# Single-residue changes in a minibinder against nicotinamide-nucleotide amidase

The target was a bacterial nicotinamide-nucleotide amidase.

Target sequence: MATAESCTGGLVAASITTVPGASSVFTHGFVTYANAAKAQMLGVPEDMLDMAGAVSEPVARAMAEGARARAGVDVAVAITGIAGPDGGTLEKPVGTVWFGLAGPAESLTYHKIFHGNRDEIRTQSVSFALKLLEQEGEKI

Starting minibinder: MEKLLSRLSPEQRELFLRAYSVGGISEEEGEELVDRLEKIKHKKLRDILFRSVMLFAAAKKERENQ

Structures and binding outcomes alike were predictions from modelled interfaces, not measurements.

## E11R

Predicted binding was reduced by E11R, and the starting design remained the parent. Glu11, in the binder's second helix, had no stable contact with the target, yet with arginine there the complex could not be modelled reliably. The contacts did not explain this response to a charge reversal outside the interface.

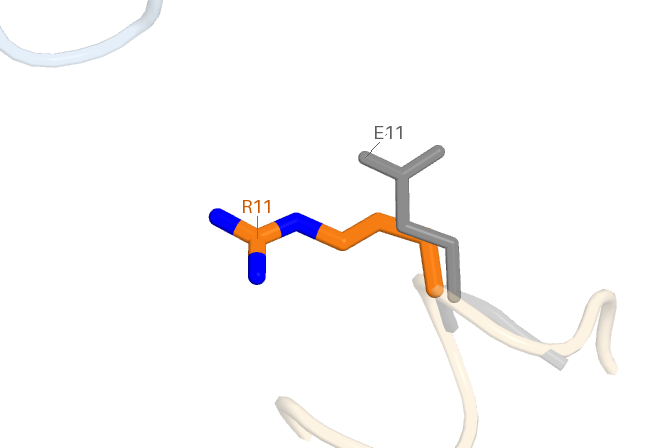
E11R overlaid on the parent's pose, with the old side chain in gray and the new in orange; target residues, blue in these close-ups, are too distant to appear. Only one of the repeated predictions is pictured each time, with dashes for its possible hydrogen bonds; the text follows the consensus of the predictions, so the two can differ.

## R36M

R36M was predicted to be damaging and was not kept. In the binder's third helix, Arg36 had formed a salt bridge with target Glu134 while resting against the like-charged target Lys131. The methionine candidate had no dependable pose. A neutral side chain would relieve the repulsion but forfeit the salt bridge, which was probably worth more.

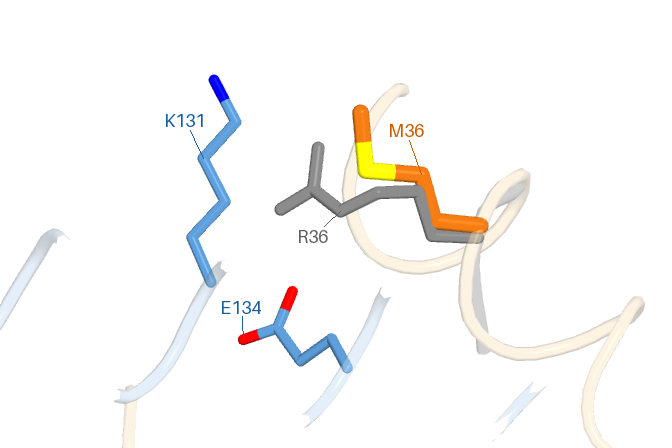
R36M overlaid on the parent's pose, with target Lys131 and Glu134.

## K39Y

With K39Y, predicted binding was reduced, so the parent stood. Lys39, also in the third helix, had packed against target Glu138, whereas the tyrosine candidate could not be placed with confidence. A flexible, positively charged side chain may suit this acidic neighbour better than a neutral ring.

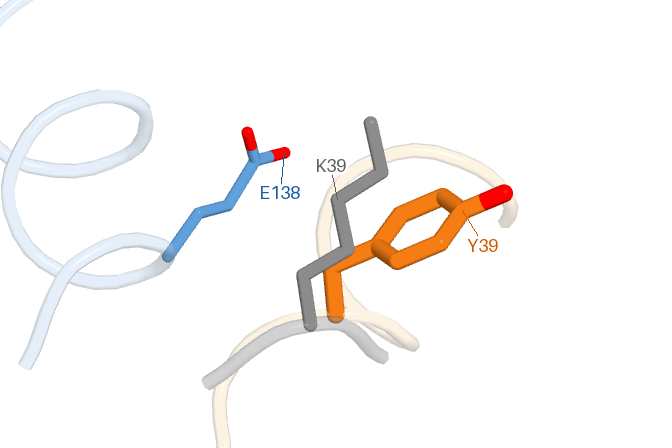
K39Y with target Glu138.

## L15A

L15A improved predicted binding, and this candidate became the parent. Neither leucine nor alanine at this second-helix position made steady contact with the target. Elsewhere, binder Arg36 no longer lay against target Lys131, which removed a close pairing of positive charges. The smaller side chain may have let the binder's helices settle differently, making any benefit indirect.

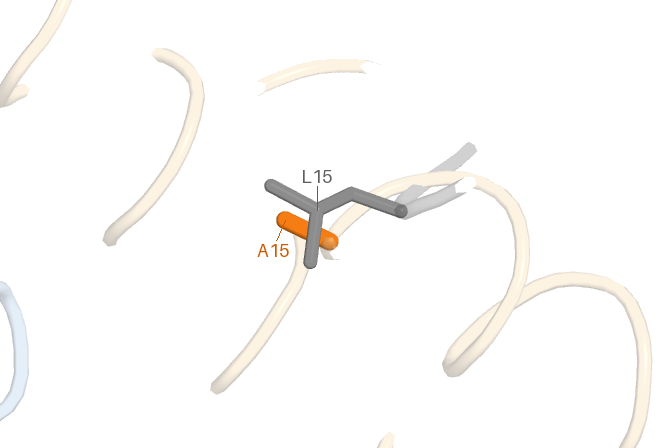
L15A, with no target residue near enough to be shown.

## S52T

The change S52T was predicted to be advantageous and was carried forward with L15A. Ser52, in the binder's fourth helix, had hydrogen-bonded to the backbone of target Ser15. Threonine instead packed against target Ser15, Ile16 and Leu130. Its added methyl group plausibly filled a largely nonpolar space well enough to outweigh the hydrogen bond.

Neighbouring contacts shifted too. Binder Phe56 left target Ser15 and gained Ser127 and Leu130, while binder Leu55 lost its packing on target Thr18.

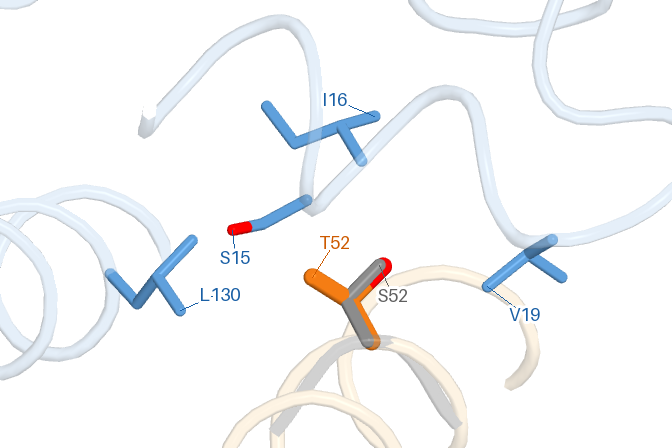
S52T with target Ser15, Ile16, Val19 and Leu130.

## I48F

Predicted binding was greatly reduced by I48F, which was discarded. From the fourth helix, Ile48 had nestled against target Val19, Ala22 and Val25, and no reliable complex was obtained with phenylalanine. Both side chains are hydrophobic, so the likely difficulty was shape: a broad, rigid ring may not fit where a compact branched chain did.

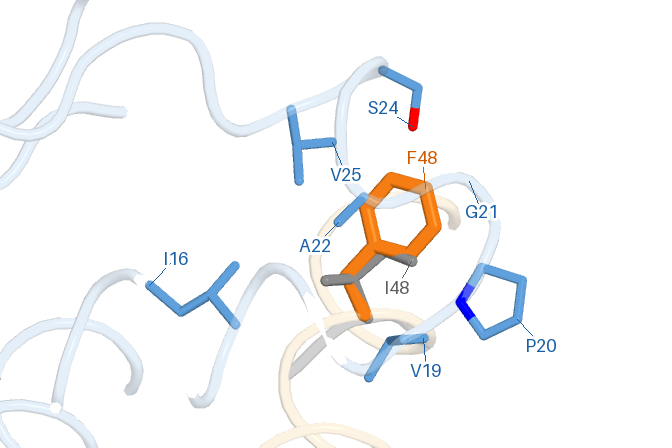
I48F overlaid on the parent's pose, with target residues including Val19, Ala22 and Val25.

## E11R in the L15A/S52T background

In the current parent, E11R was predicted to be tolerated, with essentially no change in binding, and it was not adopted. Neither side chain engaged the target. Binder Arg51 gained a hydrogen bond to the backbone of target Pro20, while binder Lys44 lost contact with target Ser24 and Val25. These shifts may have offset each other. The earlier penalty for E11R therefore seemed to depend on the surrounding design.

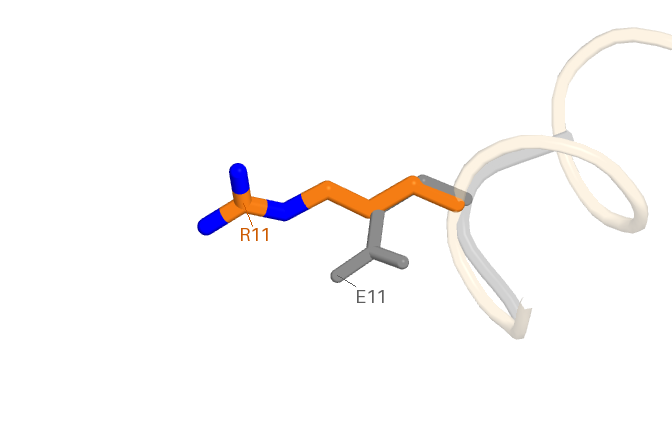
E11R, with no target residue within drawing distance.

## L55K

L55K was predicted to be severely damaging, and the parent was retained. Leu55, in the fourth helix, only grazed target Thr18 and Val19, yet the lysine candidate lacked a credible pose. Such light contact did not account for so large a loss. One possibility is that a charge was poorly accommodated beside the hydrophobic face of this helix.

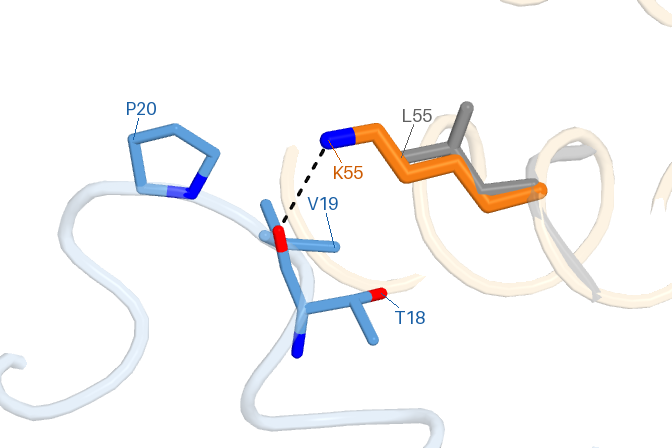
L55K with target Thr18, Val19 and Pro20.

## R51L

Predicted binding was reduced in the R51L candidate, which was set aside. Arginine and leucine both packed against target Val19 from the fourth helix, so the contacts offered no clear cause. Arginine can lay its aliphatic stem on a nonpolar residue while keeping its charged tip in water, which may have suited this position better.

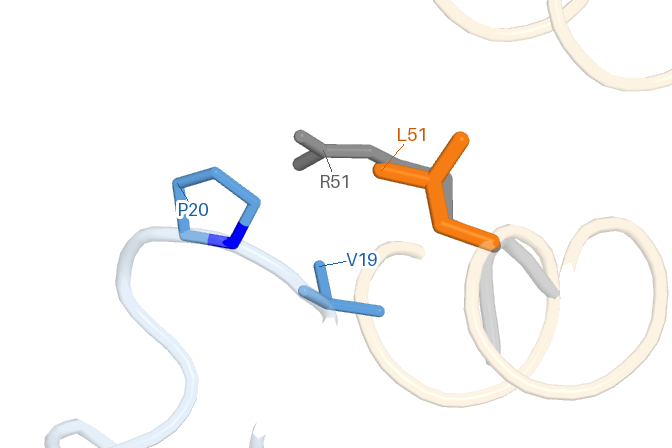
R51L with target Val19 and Pro20.

## F56Y

F56Y was predicted to be damaging and was not retained. Phe56, in the fourth helix, had packed against target Thr123, Val126, Ser127 and Leu130. Tyrosine kept most of this packing, exchanged Ser127 for target Ser15 and added a hydrogen bond to the backbone of Thr123. That bond may not have repaid the cost of taking a hydroxyl group out of water and fitting it against the target helix.

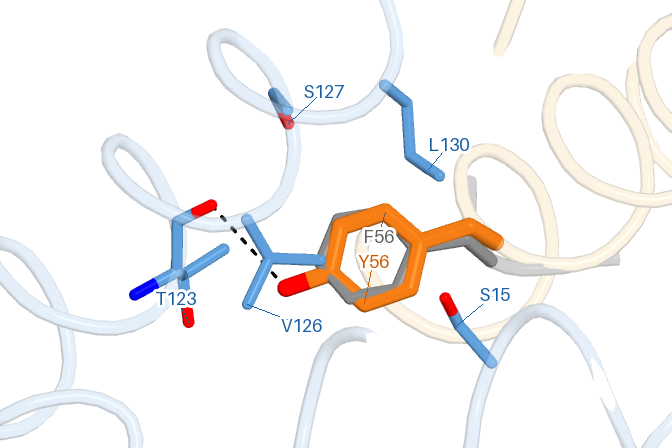
F56Y with target Ser15, Thr123, Val126, Ser127 and Leu130.

## K39T

The K39T change reduced predicted binding, leaving the parent in place. Like lysine, threonine packed against target Glu138, and it also formed a hydrogen bond to that residue. Tyrosine and threonine both removed the positive charge and both fared worse, suggesting that lysine's attraction to the acidic surface mattered even without a defined salt bridge.

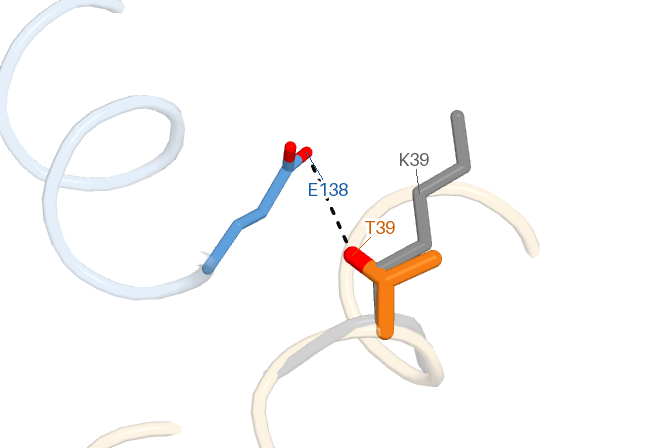
K39T with target Glu138.

## I48Q

For I48Q, predicted binding was sharply reduced, and the candidate was dropped. Isoleucine had covered target Val19, Ala22 and Val25, whereas glutamine yielded no trustworthy binding pose. These side chains offer an amide no hydrogen-bonding partner. Together with I48F, the result suggested that the site required both a nonpolar surface and a compact shape.

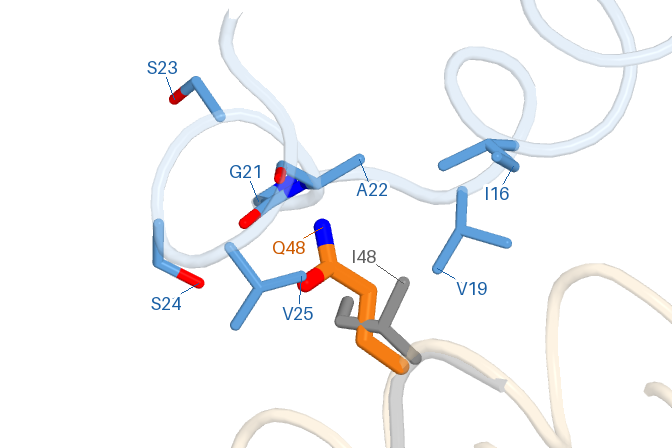
I48Q overlaid on the parent's pose, with target residues including Val19, Ala22 and Val25.

## I40T

I40T was predicted to be highly damaging and was not taken forward. Ile40, in the loop between the binder's third and fourth helices, had packed against target Glu134, Gly137 and Glu138. Threonine replaced this packing with a hydrogen bond to the Gly137 backbone. Binder Leu33 and Arg36 gained contacts with target Glu134 and Glu138, respectively, without rescuing the candidate. Glycine leaves the surface of a helix open, and the larger, nonpolar isoleucine probably covered it better.

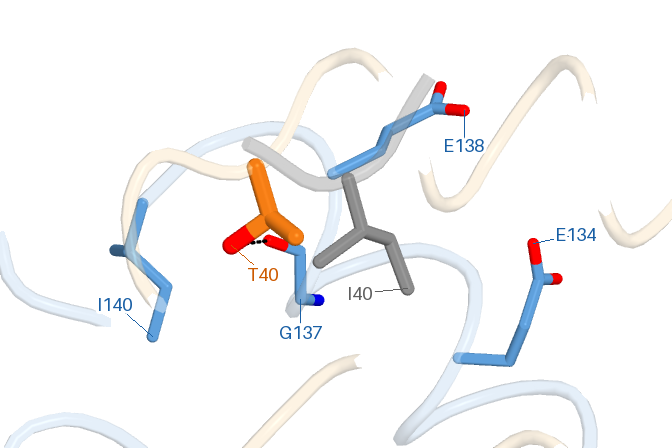
I40T with target Glu134, Gly137, Glu138 and Ile140.

## K60V

Predicted binding was improved by K60V, which joined L15A and S52T in the parent. Lysine and valine both packed against target Thr123 from the fourth helix. Elsewhere, binder Lys44 lost contact with target Ser24 and Val25, and binder Phe56 with target Ser127. No new contact explained the gain, although a short, uncharged side chain may meet the threonine methyl group at less cost than a long, mobile lysine.

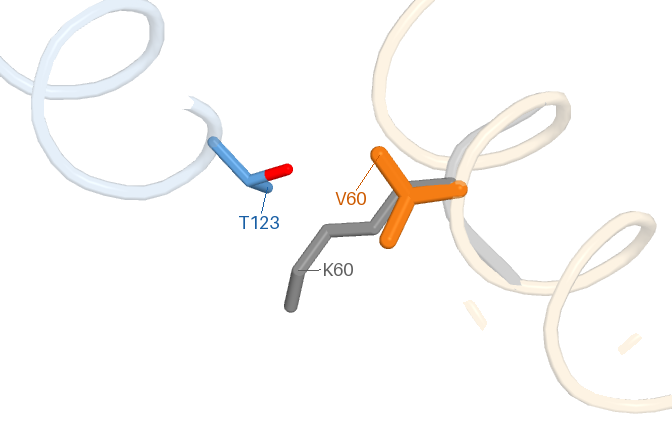
K60V with target Thr123.

## L49G

L49G greatly reduced predicted binding and was rejected. Leu49, in the fourth helix, had packed against target Met1, Leu133 and Glu134, and the glycine candidate could not be positioned reliably. Removing the side chain would leave a gap in the hydrophobic interface, and glycine's flexibility could also weaken the helix carrying most of the binder's contacts.

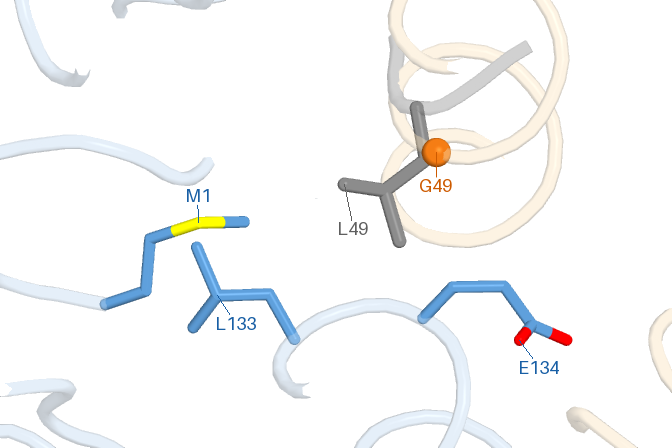
L49G with target Met1, Leu133 and Glu134.

## K43E

With K43E, predicted binding was essentially unchanged, and the parent was kept. Neither lysine nor glutamate at this position, near the start of the fourth helix, made lasting contact with the target, consistent with its tolerance of a reversed charge. Binder Lys44 regained its packing on target Ser24 and Val25 without evident benefit.

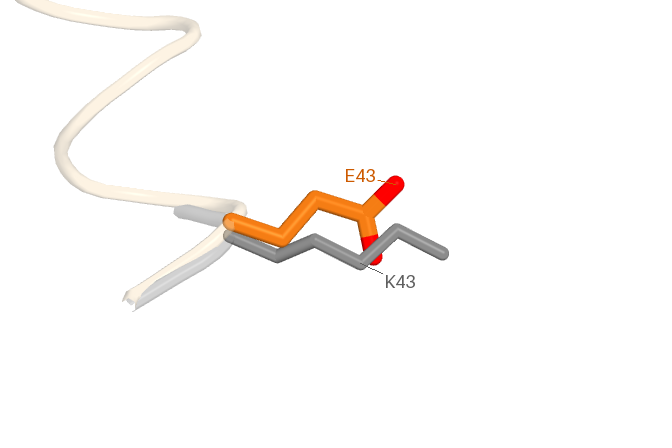
K43E, with no target residue close enough to be shown.

## R36E

The R36E candidate showed greatly reduced predicted binding and was not pursued. Arg36 had retained its salt bridge to target Glu134, but with glutamate no convincing complex emerged. The change would turn attraction into repulsion, with target Glu138 also nearby. Together with R36M, this pointed to a preference for positive charge at this position.

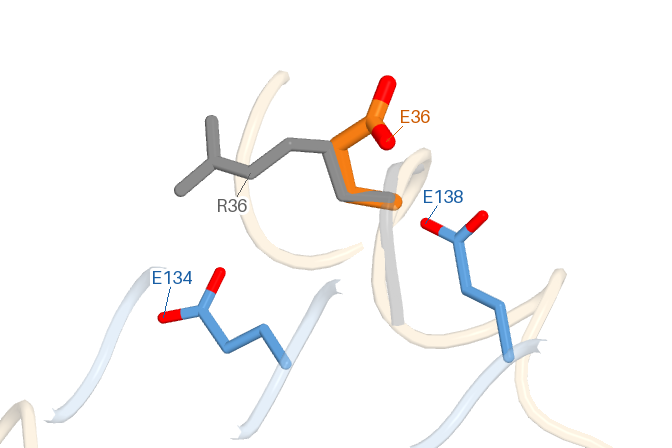
R36E overlaid on the parent's pose, with target Glu134 and Glu138.

## F56M

F56M was predicted to be strongly damaging, so phenylalanine was retained. In this parent, Phe56 packed against target Thr123 and Val126. Methionine kept Val126 but touched target Ser15 in place of Thr123. Binder Leu45 also lost target Ile140, while binder Lys44 regained target Ser24 and Val25. A slender, flexible chain probably could not replace the ring's broad surface, and with F56Y this suggested a preference for a nonpolar aromatic group.

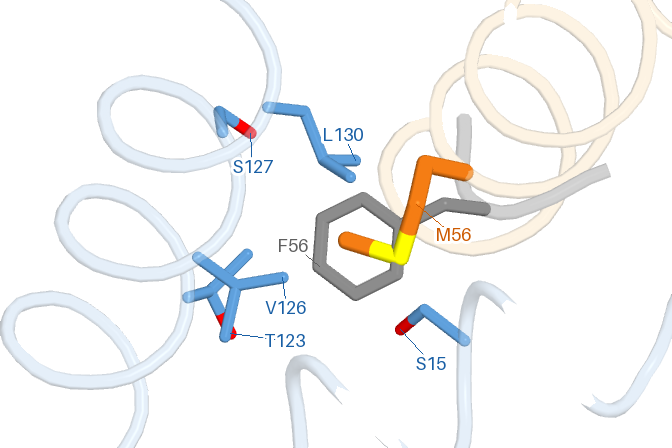
F56M with target Ser15, Thr123, Val126, Ser127 and Leu130.

## L45E

Predicted binding was markedly reduced by L45E, which was not adopted. Leu45, early in the fourth helix, had lain against target Met1, Val25 and Ile140. The glutamate candidate had no well-defined pose, plausibly because a carboxylate among these hydrophobic side chains would lose its water without gaining a partner.

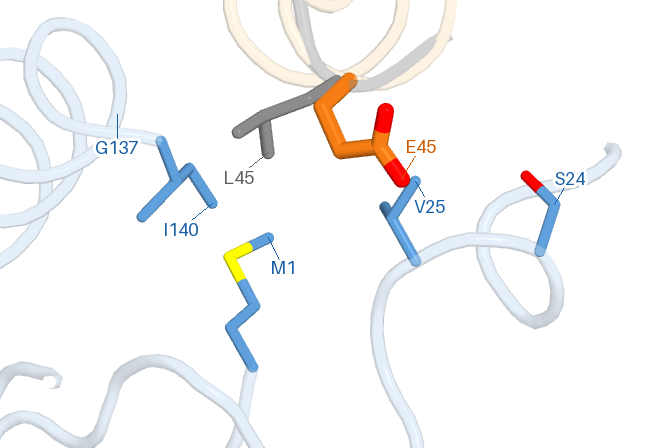
L45E overlaid on the parent's pose, with target Met1, Ser24, Val25, Gly137 and Ile140.

## Final design and the target's preferences

The best design overall was L15A/S52T/K60V. Its interface was modelled with confidence, and its predicted binding was greatly improved over that of the starting design.

Final sequence: MEKLLSRLSPEQREAFLRAYSVGGISEEEGEELVDRLEKIKHKKLRDILFRTVMLFAAAVKERENQ

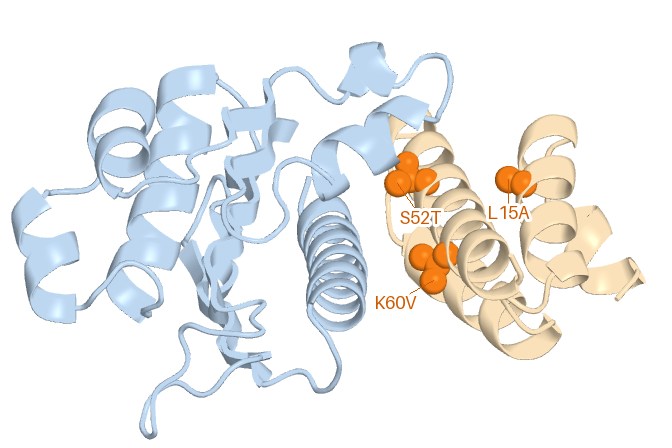
The final complex, with the target in pale blue, the binder in pale orange and the side chains changed by L15A/S52T/K60V as orange spheres.

The predictions favored a closely fitted, mostly nonpolar face on the binder's fourth helix. Leu45 covered target Met1, Val25 and Ile140, the compact Ile48 met target Val19, Ala22 and Val25, and Leu49 lay against target Met1, Leu133 and Glu134. Further along, the small, branched Thr52 was preferred against target Ser15, Ile16 and Leu130, a plain aromatic ring at position 56 against target Thr123 and Val126, and valine over lysine at position 60. Arginine was preferred to leucine at position 51, beside target Val19.

At the target's acidic patch, the models favored positive charge, with binder Arg36 facing Glu134 and binder Lys39 facing Glu138, while the nonpolar binder Ile40 covered target Gly137. Binder Leu37 and Val53 packed against target Glu134 and Leu130, respectively, but were not varied. Away from the interface, alanine was preferred to leucine at binder position 15.

The predictions argued against removing those positive charges, placing polar or charged groups at binder positions 40, 45, 48 and 55, enlarging Ile48 to a ring, or stripping the side chain from Leu49. New hydrogen bonds at binder positions 39, 40 and 56 all accompanied reduced predicted binding, so the models favored fit and complementary charge over an added hydrogen bond.